# Minibinder variants against a Devosia ChsH2 rubredoxin-like zinc ribbon domain-containing protein

Target sequence: MKRQLTLEYAFEFGALEPYYSAVARGVALASVCEQCGYAAFPARILCPKCASSYVKWKPLLGRAQIVHRTTGAKHEFALVRFDGADTQTVVRLHTIPPHASHGWLIVPRDDLIGLWLGAAASDAGKED

Starting binder sequence: SPERELLELLEEYALAPSKAEFDPETRRGRVVYRFKGEEFVITAKAKSRAIMVLAAQQLMQDIAERILRERQ

In silico complex, binder last:
């Protein structure tokens, strides 16, 4: 079955801009609900637990615990939880040993688009 | 498990985009995802190409999570 999805999405001066700008620099900026304390990374403007829209920003260390990872697939993915967040999310793994229990958020680049974990905190920030 | 099913679904959608075009003057762009001959096109207005692509990735993950909830 053929499936096409076209969305128009505007990101100027949006409430999530601090999160996207921080991730583009390799900083794991979480949203913390001011009503219930639920910490989300990726950030959410509407709290996933209590639906409040009052959030504050909290930078996390950028380390994530690997809950489950796939092997033998075309792309290596993992379900992770970033230290300091209550959410889980799916990321891609860049050069992380198969027995590692954690990884670090790395800076996105043209060949590493999206949320990726690397083996060390400084890998994504290096100039080549 | 639900976690494994999410990972398998995201692999099926091949979350690496095949194309990410962005015009910095208009701040408009397109991110295209391809899987098995299907095309998922996201058009967006964003401050930068990097923000557009990060937002598109989060949207694709949200879609995958919704699919899993509907499967129960």
């Amino acid at each position: 079955m053929k499936r096409q999805l076209t969305l128009e999405y505007a990101f100027e001066f949006g409430a999530l801009e601090p999160y996207y700008s921080a991730v583009a620099r390799g900083v794991a900026l979480a949203s913390v609900c001011e009503q219930c304390g639920y910490a989300a990374f990726p950030a959410r403007i509407l709290c996933p637990k209590c639906a409040s829209s009052y959030v504050k920003w909290k930078p996390l260390l950028g380390r994530a615990q690997i809950v489950h990872r796939t092997t033998g697939a075309k792309h290596e993915f993992a379900l992770v939880r970033f230290d300091g967040a209550d959410t889980q999310t799916v990321v891609r793994l860049h050069t992380i040993p198969p027995h590692a229990s954690h990884g670090w958020l790395i800076v996105p680049r043209d060949d590493l688009i999206g949320l990726w974990l690397g083996a060390a905190a400084s890998d994504a920030g290096k100039e080549d | 498990s639900p976690e494994r099913e999410l990972l398998e679904l995201l692999e099926e959608y091949a979350l690496a985009p095949s194309k990410a075009e962005f015009d910095p003057e208009t701040r408009r762009g397109r991110v295209v995802y391809r899987f098995k001959g299907e095309e998922f096109v996201i058009t967006a207005k964003a401050k930068s190409r990097a923000i557009m692509v990060l937002a598109a990735q989060q949207l694709m993950q949200d879609i995958a999570e919704r699919i899993l909830r509907e499967r129960q």

All structures and outcomes described here are computational predictions, and none comes from a binding measurement.

## 1. E39H, V41L, T43K and D62E

In the starting binder, which is the initial parent sequence, E39, V41 and T43 form backbone hydrogen bonds along a target strand from R3 to Y9. Binder D62 makes a salt bridge with target R44. The variant ranks about the same and is not adopted. The strands pair in a shifted register, with H39, L41 and K43 bonding to target L5, L7 and Y9, while E62 keeps the salt bridge. Pairing through the backbone probably explains the tolerance for new side chains.

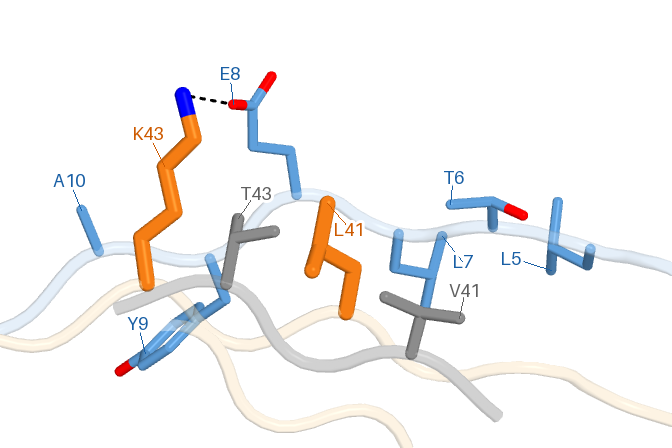
T43K and V41L beside target residues L5 to A10, with old side chains in gray, new ones in orange and target residues in blue. The close-ups each come from a single predicted structure, whose polar contacts are dashed; the text counts only contacts that most of the models share.

## 2. E11Q

Binder E11, in the first helix, rests against target F77. The ranking is essentially unchanged, and the parent sequence stays. The charge may be dispensable, but the variant's placement on the target is too uncertain to show what glutamine does.

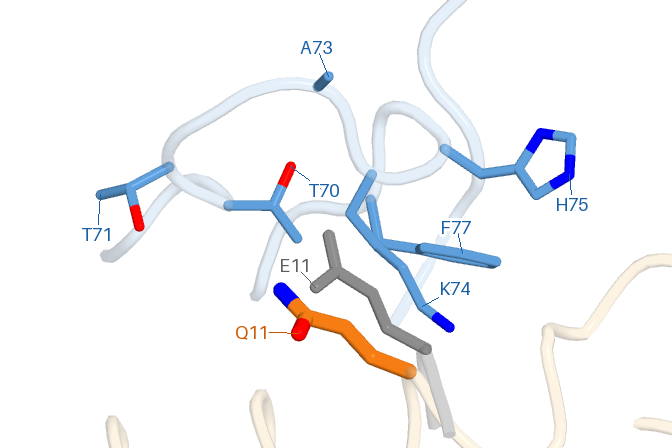
E11Q with target T70, A73, K74, H75 and F77.

## 3. L15F, A46R, R49N and L59A

Binder loop residue L15 contacts target F77, and strand residue A46 contacts target F11. In the second helix, R49 pairs with target D110 and L59 touches target L7. This combination ranks worse and yields no reliable model of the complex. Crowding at 46, a lost salt bridge or reduced packing at 59 could each contribute.

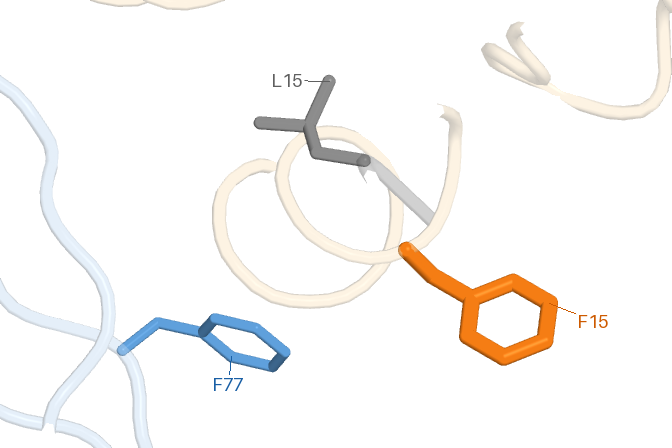
L15F next to target F77.

## 4. L7E

Binder L7 extends from the first helix to target T70, F77, A78 and V90. With glutamate here the design ranks worse, and its binding mode is unresolved. A carboxylate is probably costly to bury against this largely nonpolar patch.

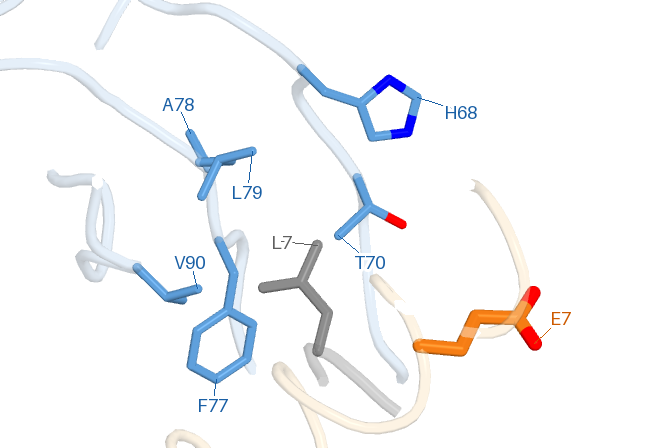
L7E among target H68, T70, F77, A78, L79 and V90.

## 5. A46L and L59F

Both mutations enlarge binder residues that face the target's N-terminal strand, where A46 meets F11 and L59 meets L7. The pair ranks worse, with no dependable arrangement of the two chains. Excess bulk is a plausible cause, although the two effects cannot be separated here.

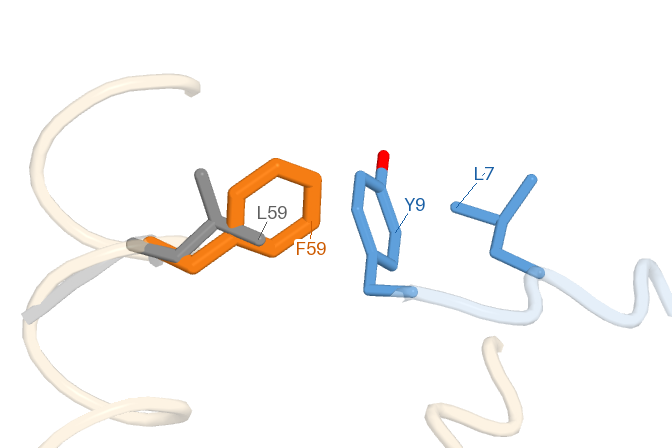
L59F near target L7 and Y9.

## 6. E3R, R28F, F40L and I51F

Binder E3 touches target L79, and R28 forms a salt bridge with target E8. Binder F40 and I51 lie against target L5 and Y20, respectively. The variant ranks level with the parent sequence, which is retained. Binder R3 still touches target L79, L40 adds target L7, and F51 reaches the target's aromatic F11, F13 and Y20. This extra packing may be offset by lost salt bridges from binder positions 27 and 28.

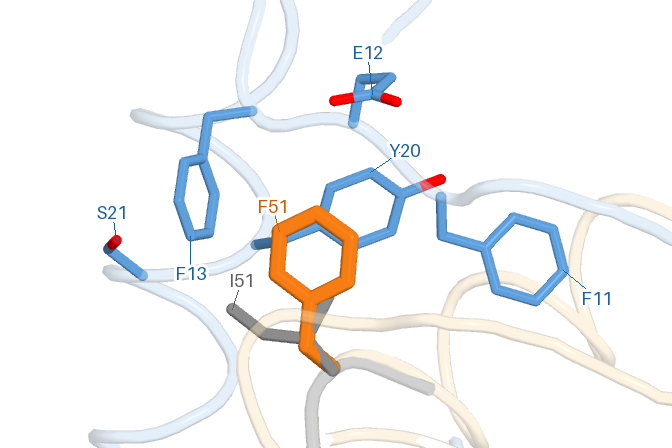
I51F with target F11, F13 and Y20.

## 7. E11A, T43R, A50R and Q57E

Binder E11 contacts target F77, and T43 hydrogen-bonds to target L7 and Y9. In the second helix, A50 has no consistent partner and Q57 lies against target G114. The variant ranks better and becomes the parent sequence.

Binder A11 retains the F77 contact, and R43 keeps the strand pairing while touching target T6. The long R50 side chain reaches target A24 and hydrogen-bonds to the backbone of target P108, while E57 forms a salt bridge with target R92. Binder E8 also gains a hydrogen bond to target T70. The added polar interactions likely help, but no single mutation can be credited.

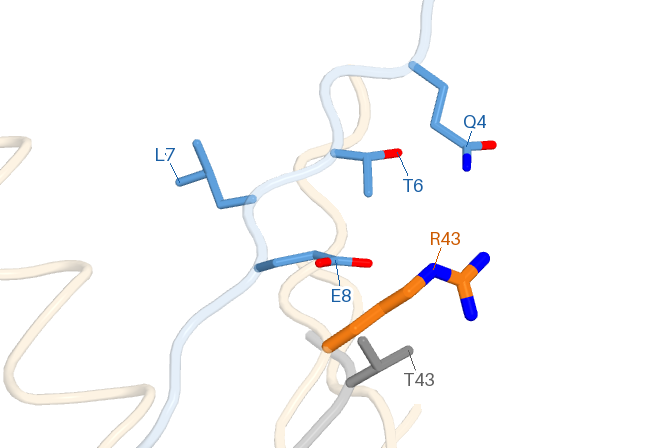
T43R alongside target Q4, T6, L7 and E8.

## 8. L7I, P17M, I51F and M52Y

Binder L7 now contacts target H68, R69, T70, F77, A78 and V90. Binder P17 touches target I113, I51 touches Y20, and M52 only grazes F11. The result ranks far worse, and the binder cannot be placed reliably. A poorer fit at 7, loss of the loop-stiffening proline or crowding by neighboring aromatic rings may be responsible.

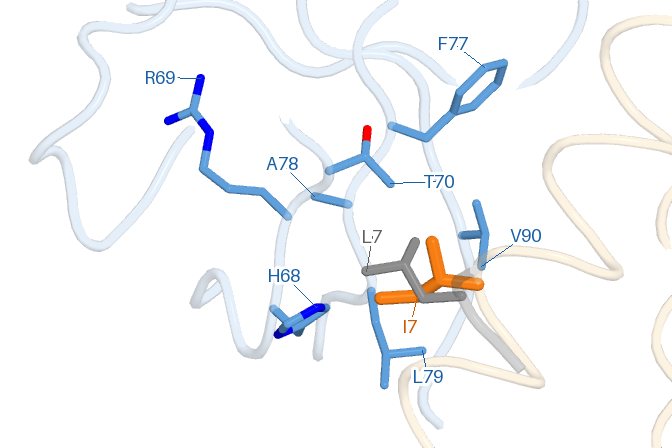
L7I surrounded by target H68, R69, T70, F77, A78, L79 and V90.

## 9. D62Q

This mutation neutralizes binder D62, the second-helix partner of target R44. The ranking holds steady, and the parent sequence is kept. Glutamine makes only marginal contact with R44, suggesting that the salt bridge adds little to predicted binding.

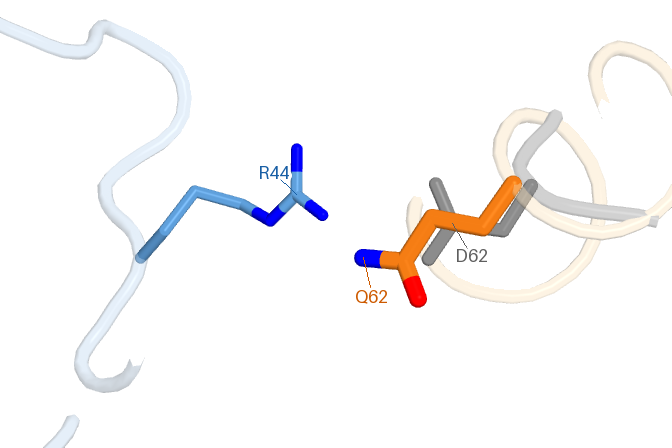
D62Q opposite target R44.

## 10. E39Y, E57F, Q58E and D62W

Binder E39, E57 and D62 form salt bridges with target K2, R92 and R44, respectively, and Q58 also touches R44. Together the mutations rank worse. Binder Y39 preserves the strand pairing, F57 lies against target V90, I113 and G114, and E58 hydrogen-bonds to target Y19. W62 finds no lasting partner. The new contacts apparently fail to compensate for the lost salt bridges and for the lost hydrogen bond between binder E8 and target T70.

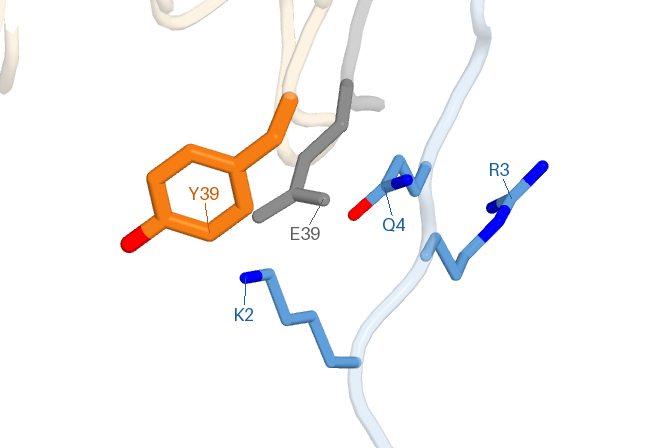
E39Y beside target K2, R3 and Q4.

## 11. L7I

Isoleucine alone replaces binder L7, whose target contacts include H68, T70, F77 and V90. The design ranks worse. Binder I7 keeps most of these neighbors but exchanges target V90 for L79, and binder E8 loses its hydrogen bond to T70. Because the two residues are isomers, shape is the likely issue: branching near the backbone changes the packing and suits a helix less well.

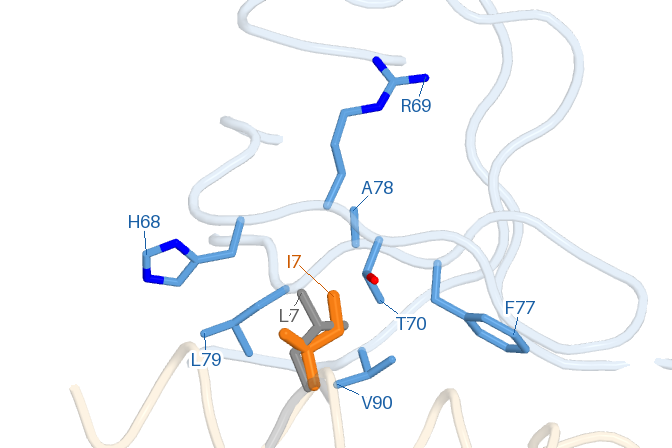
L7I with target T70, F77, A78, L79 and V90.

## 12. A16Y

Binder A16, in the loop after the first helix, makes only glancing contact with target R92. Tyrosine ranks better and is carried forward in the parent sequence. It lies against target A73, K74 and F77 and hydrogen-bonds to the backbone of A73 and K74. The ring probably fills space that alanine leaves empty, while the hydroxyl suits the target loop's polar backbone.

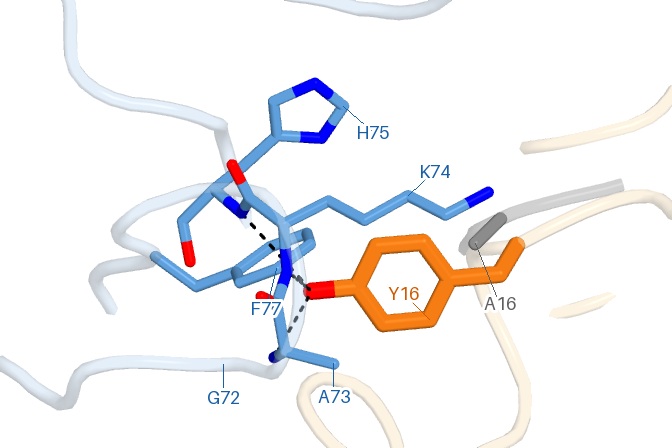
A16Y beside the target loop from G72 to H75 and target F77.

## 13. A46L

Binder A46, at the end of the pairing strand, contacts target F11. Leucine on its own ranks worse. It touches target F13 instead, and the salt bridges from binder R28 to target E8 and from binder E38 to target R3 disappear. The larger side chain may disturb how the strand sits, consistent with variants 3 and 5.

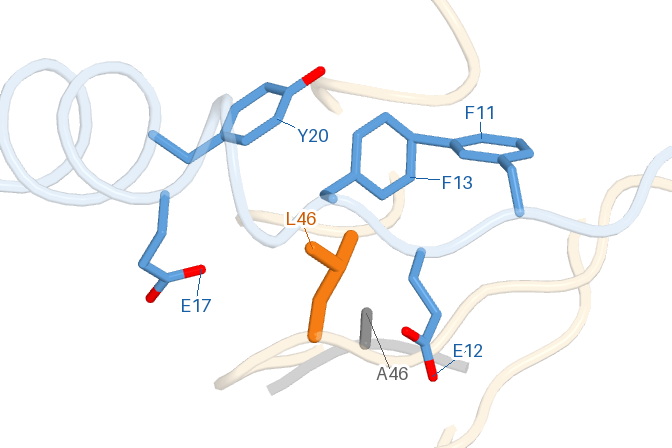
A46L near target F11, F13, E17 and Y20.

## 14. A46V, M52V, L54V and A55V

Binder A46 and A55 both touch target F11, and A55 also meets Y20. Binder L54 contacts target Y20, V23, G114 and L115, whereas M52 has no regular partner. The valine-rich variant ranks far worse and gives no trustworthy complex. Valine may crowd the alanine sites, fall short of leucine's reach and destabilize the second helix.

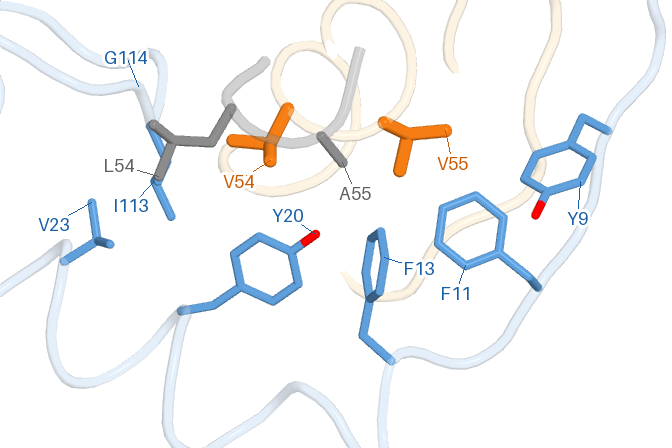
L54V and A55V facing target F11, F13, Y20, V23 and G114.

## 15. L7M, K45L, L54M and E57I

Binder L7 occupies the patch around target F77, and L54 the one around target Y20. Binder K45 pairs with the backbone of target Y9 and F11, and E57 with the side chain of target R92. These changes rank far worse, leaving the binder's position undetermined. Flexible methionines may fit less snugly than the leucines, and isoleucine cannot form the R92 salt bridge, but the individual effects are unknown.

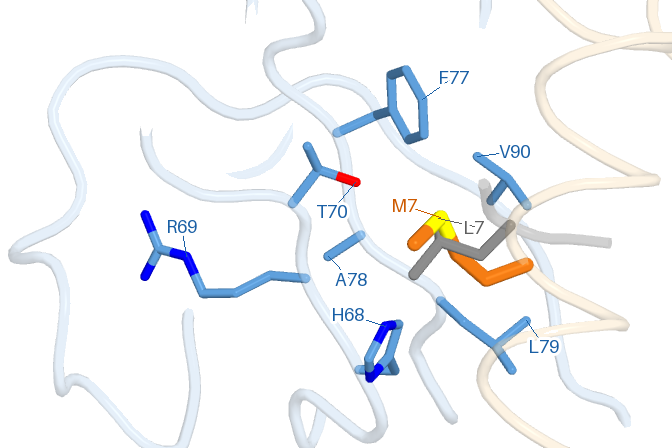
L7M among target H68, T70, F77, A78 and V90.

## 16. E39D

Binder E39 forms backbone hydrogen bonds with target R3 and L5. Shortening it makes no appreciable difference to the ranking, so the parent sequence stands. Aspartate retains the same bonds, as expected for an interaction that does not use the side chain.

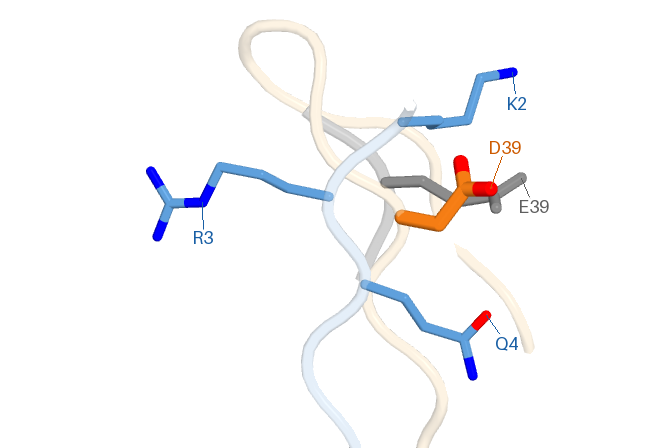
E39D next to target K2, R3 and Q4.

## 17. F40Y and V53E

Binder F40, on the pairing strand, contacts target L5, and V53, in the second helix, contacts target I113. The variant ranks better and replaces the parent sequence. Binder Y40 now meets target L7 and Y9, while E53 still touches I113. The strand shifts register, with binder E39 gaining hydrogen bonds to target T6 and L7 as the salt bridges from binder R28 and E38 are lost. The gain may reflect better packing in this register or glutamate's greater suitability for a helix, and neither mutation is isolated.

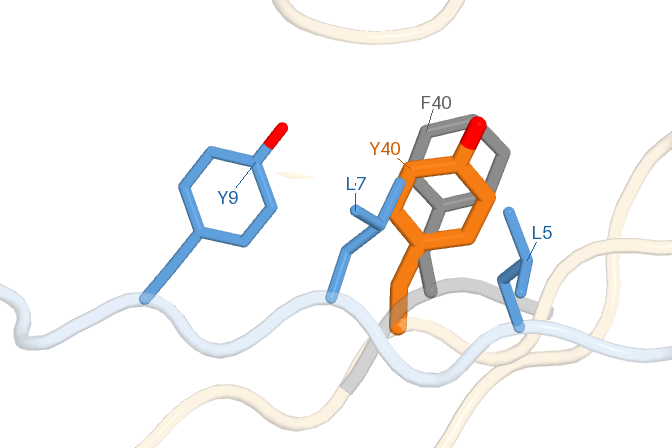
F40Y with target L5, L7 and Y9.

## Final design and predicted preferences

Variant 17 is the best overall, carrying E11A, A16Y, F40Y, T43R, A50R, V53E and Q57E. It ranks far better than the starting binder, and its interface is predicted with confidence.

Final binder sequence: SPERELLELLAEYALYPSKAEFDPETRRGRVVYRFKGEEYVIRAKAKSRRIMELAAEQLMQDIAERILRERQ

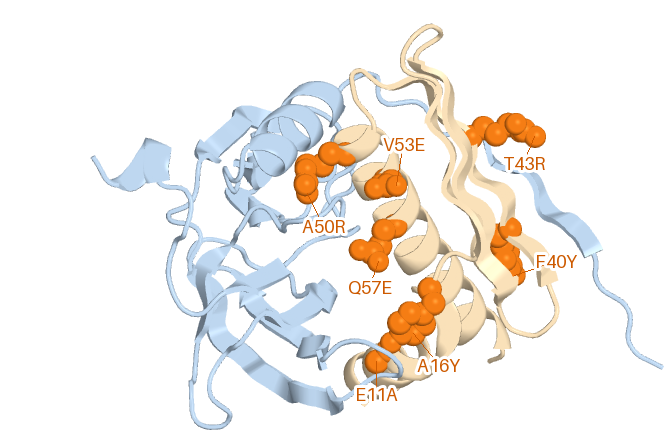
The final complex, with the target in pale blue, the binder in pale orange and side chains that differ from the start as orange spheres.

The predictions favor a binder strand, here residues 39 to 43, paired with the target backbone from L5 to F11. Its register can slide, and positions 39, 41 and 43 accept varied side chains.

Nonpolar surfaces on the target appear more selective. The patch around T70, F77 and V90 favors leucine at binder position 7, and tyrosine at 16 complements the adjacent A73–K74 loop. Target F11, F13 and Y20 favor a small residue at binder position 46. The best design also covers this region with I51, L54 and A55, although these are never varied alone.

Polar partners complete the interface: binder R50 reaches the backbone of target P108, and binder E57 pairs with target R92. Both enter in the same improved variant, so their separate value is uncertain. The charge at binder position 62 appears optional.

The predictions disfavor charge or branching near the backbone at binder position 7, and extra bulk at 46. Less certainly, they argue against multiple valines in the second helix and against nonpolar replacements for E57.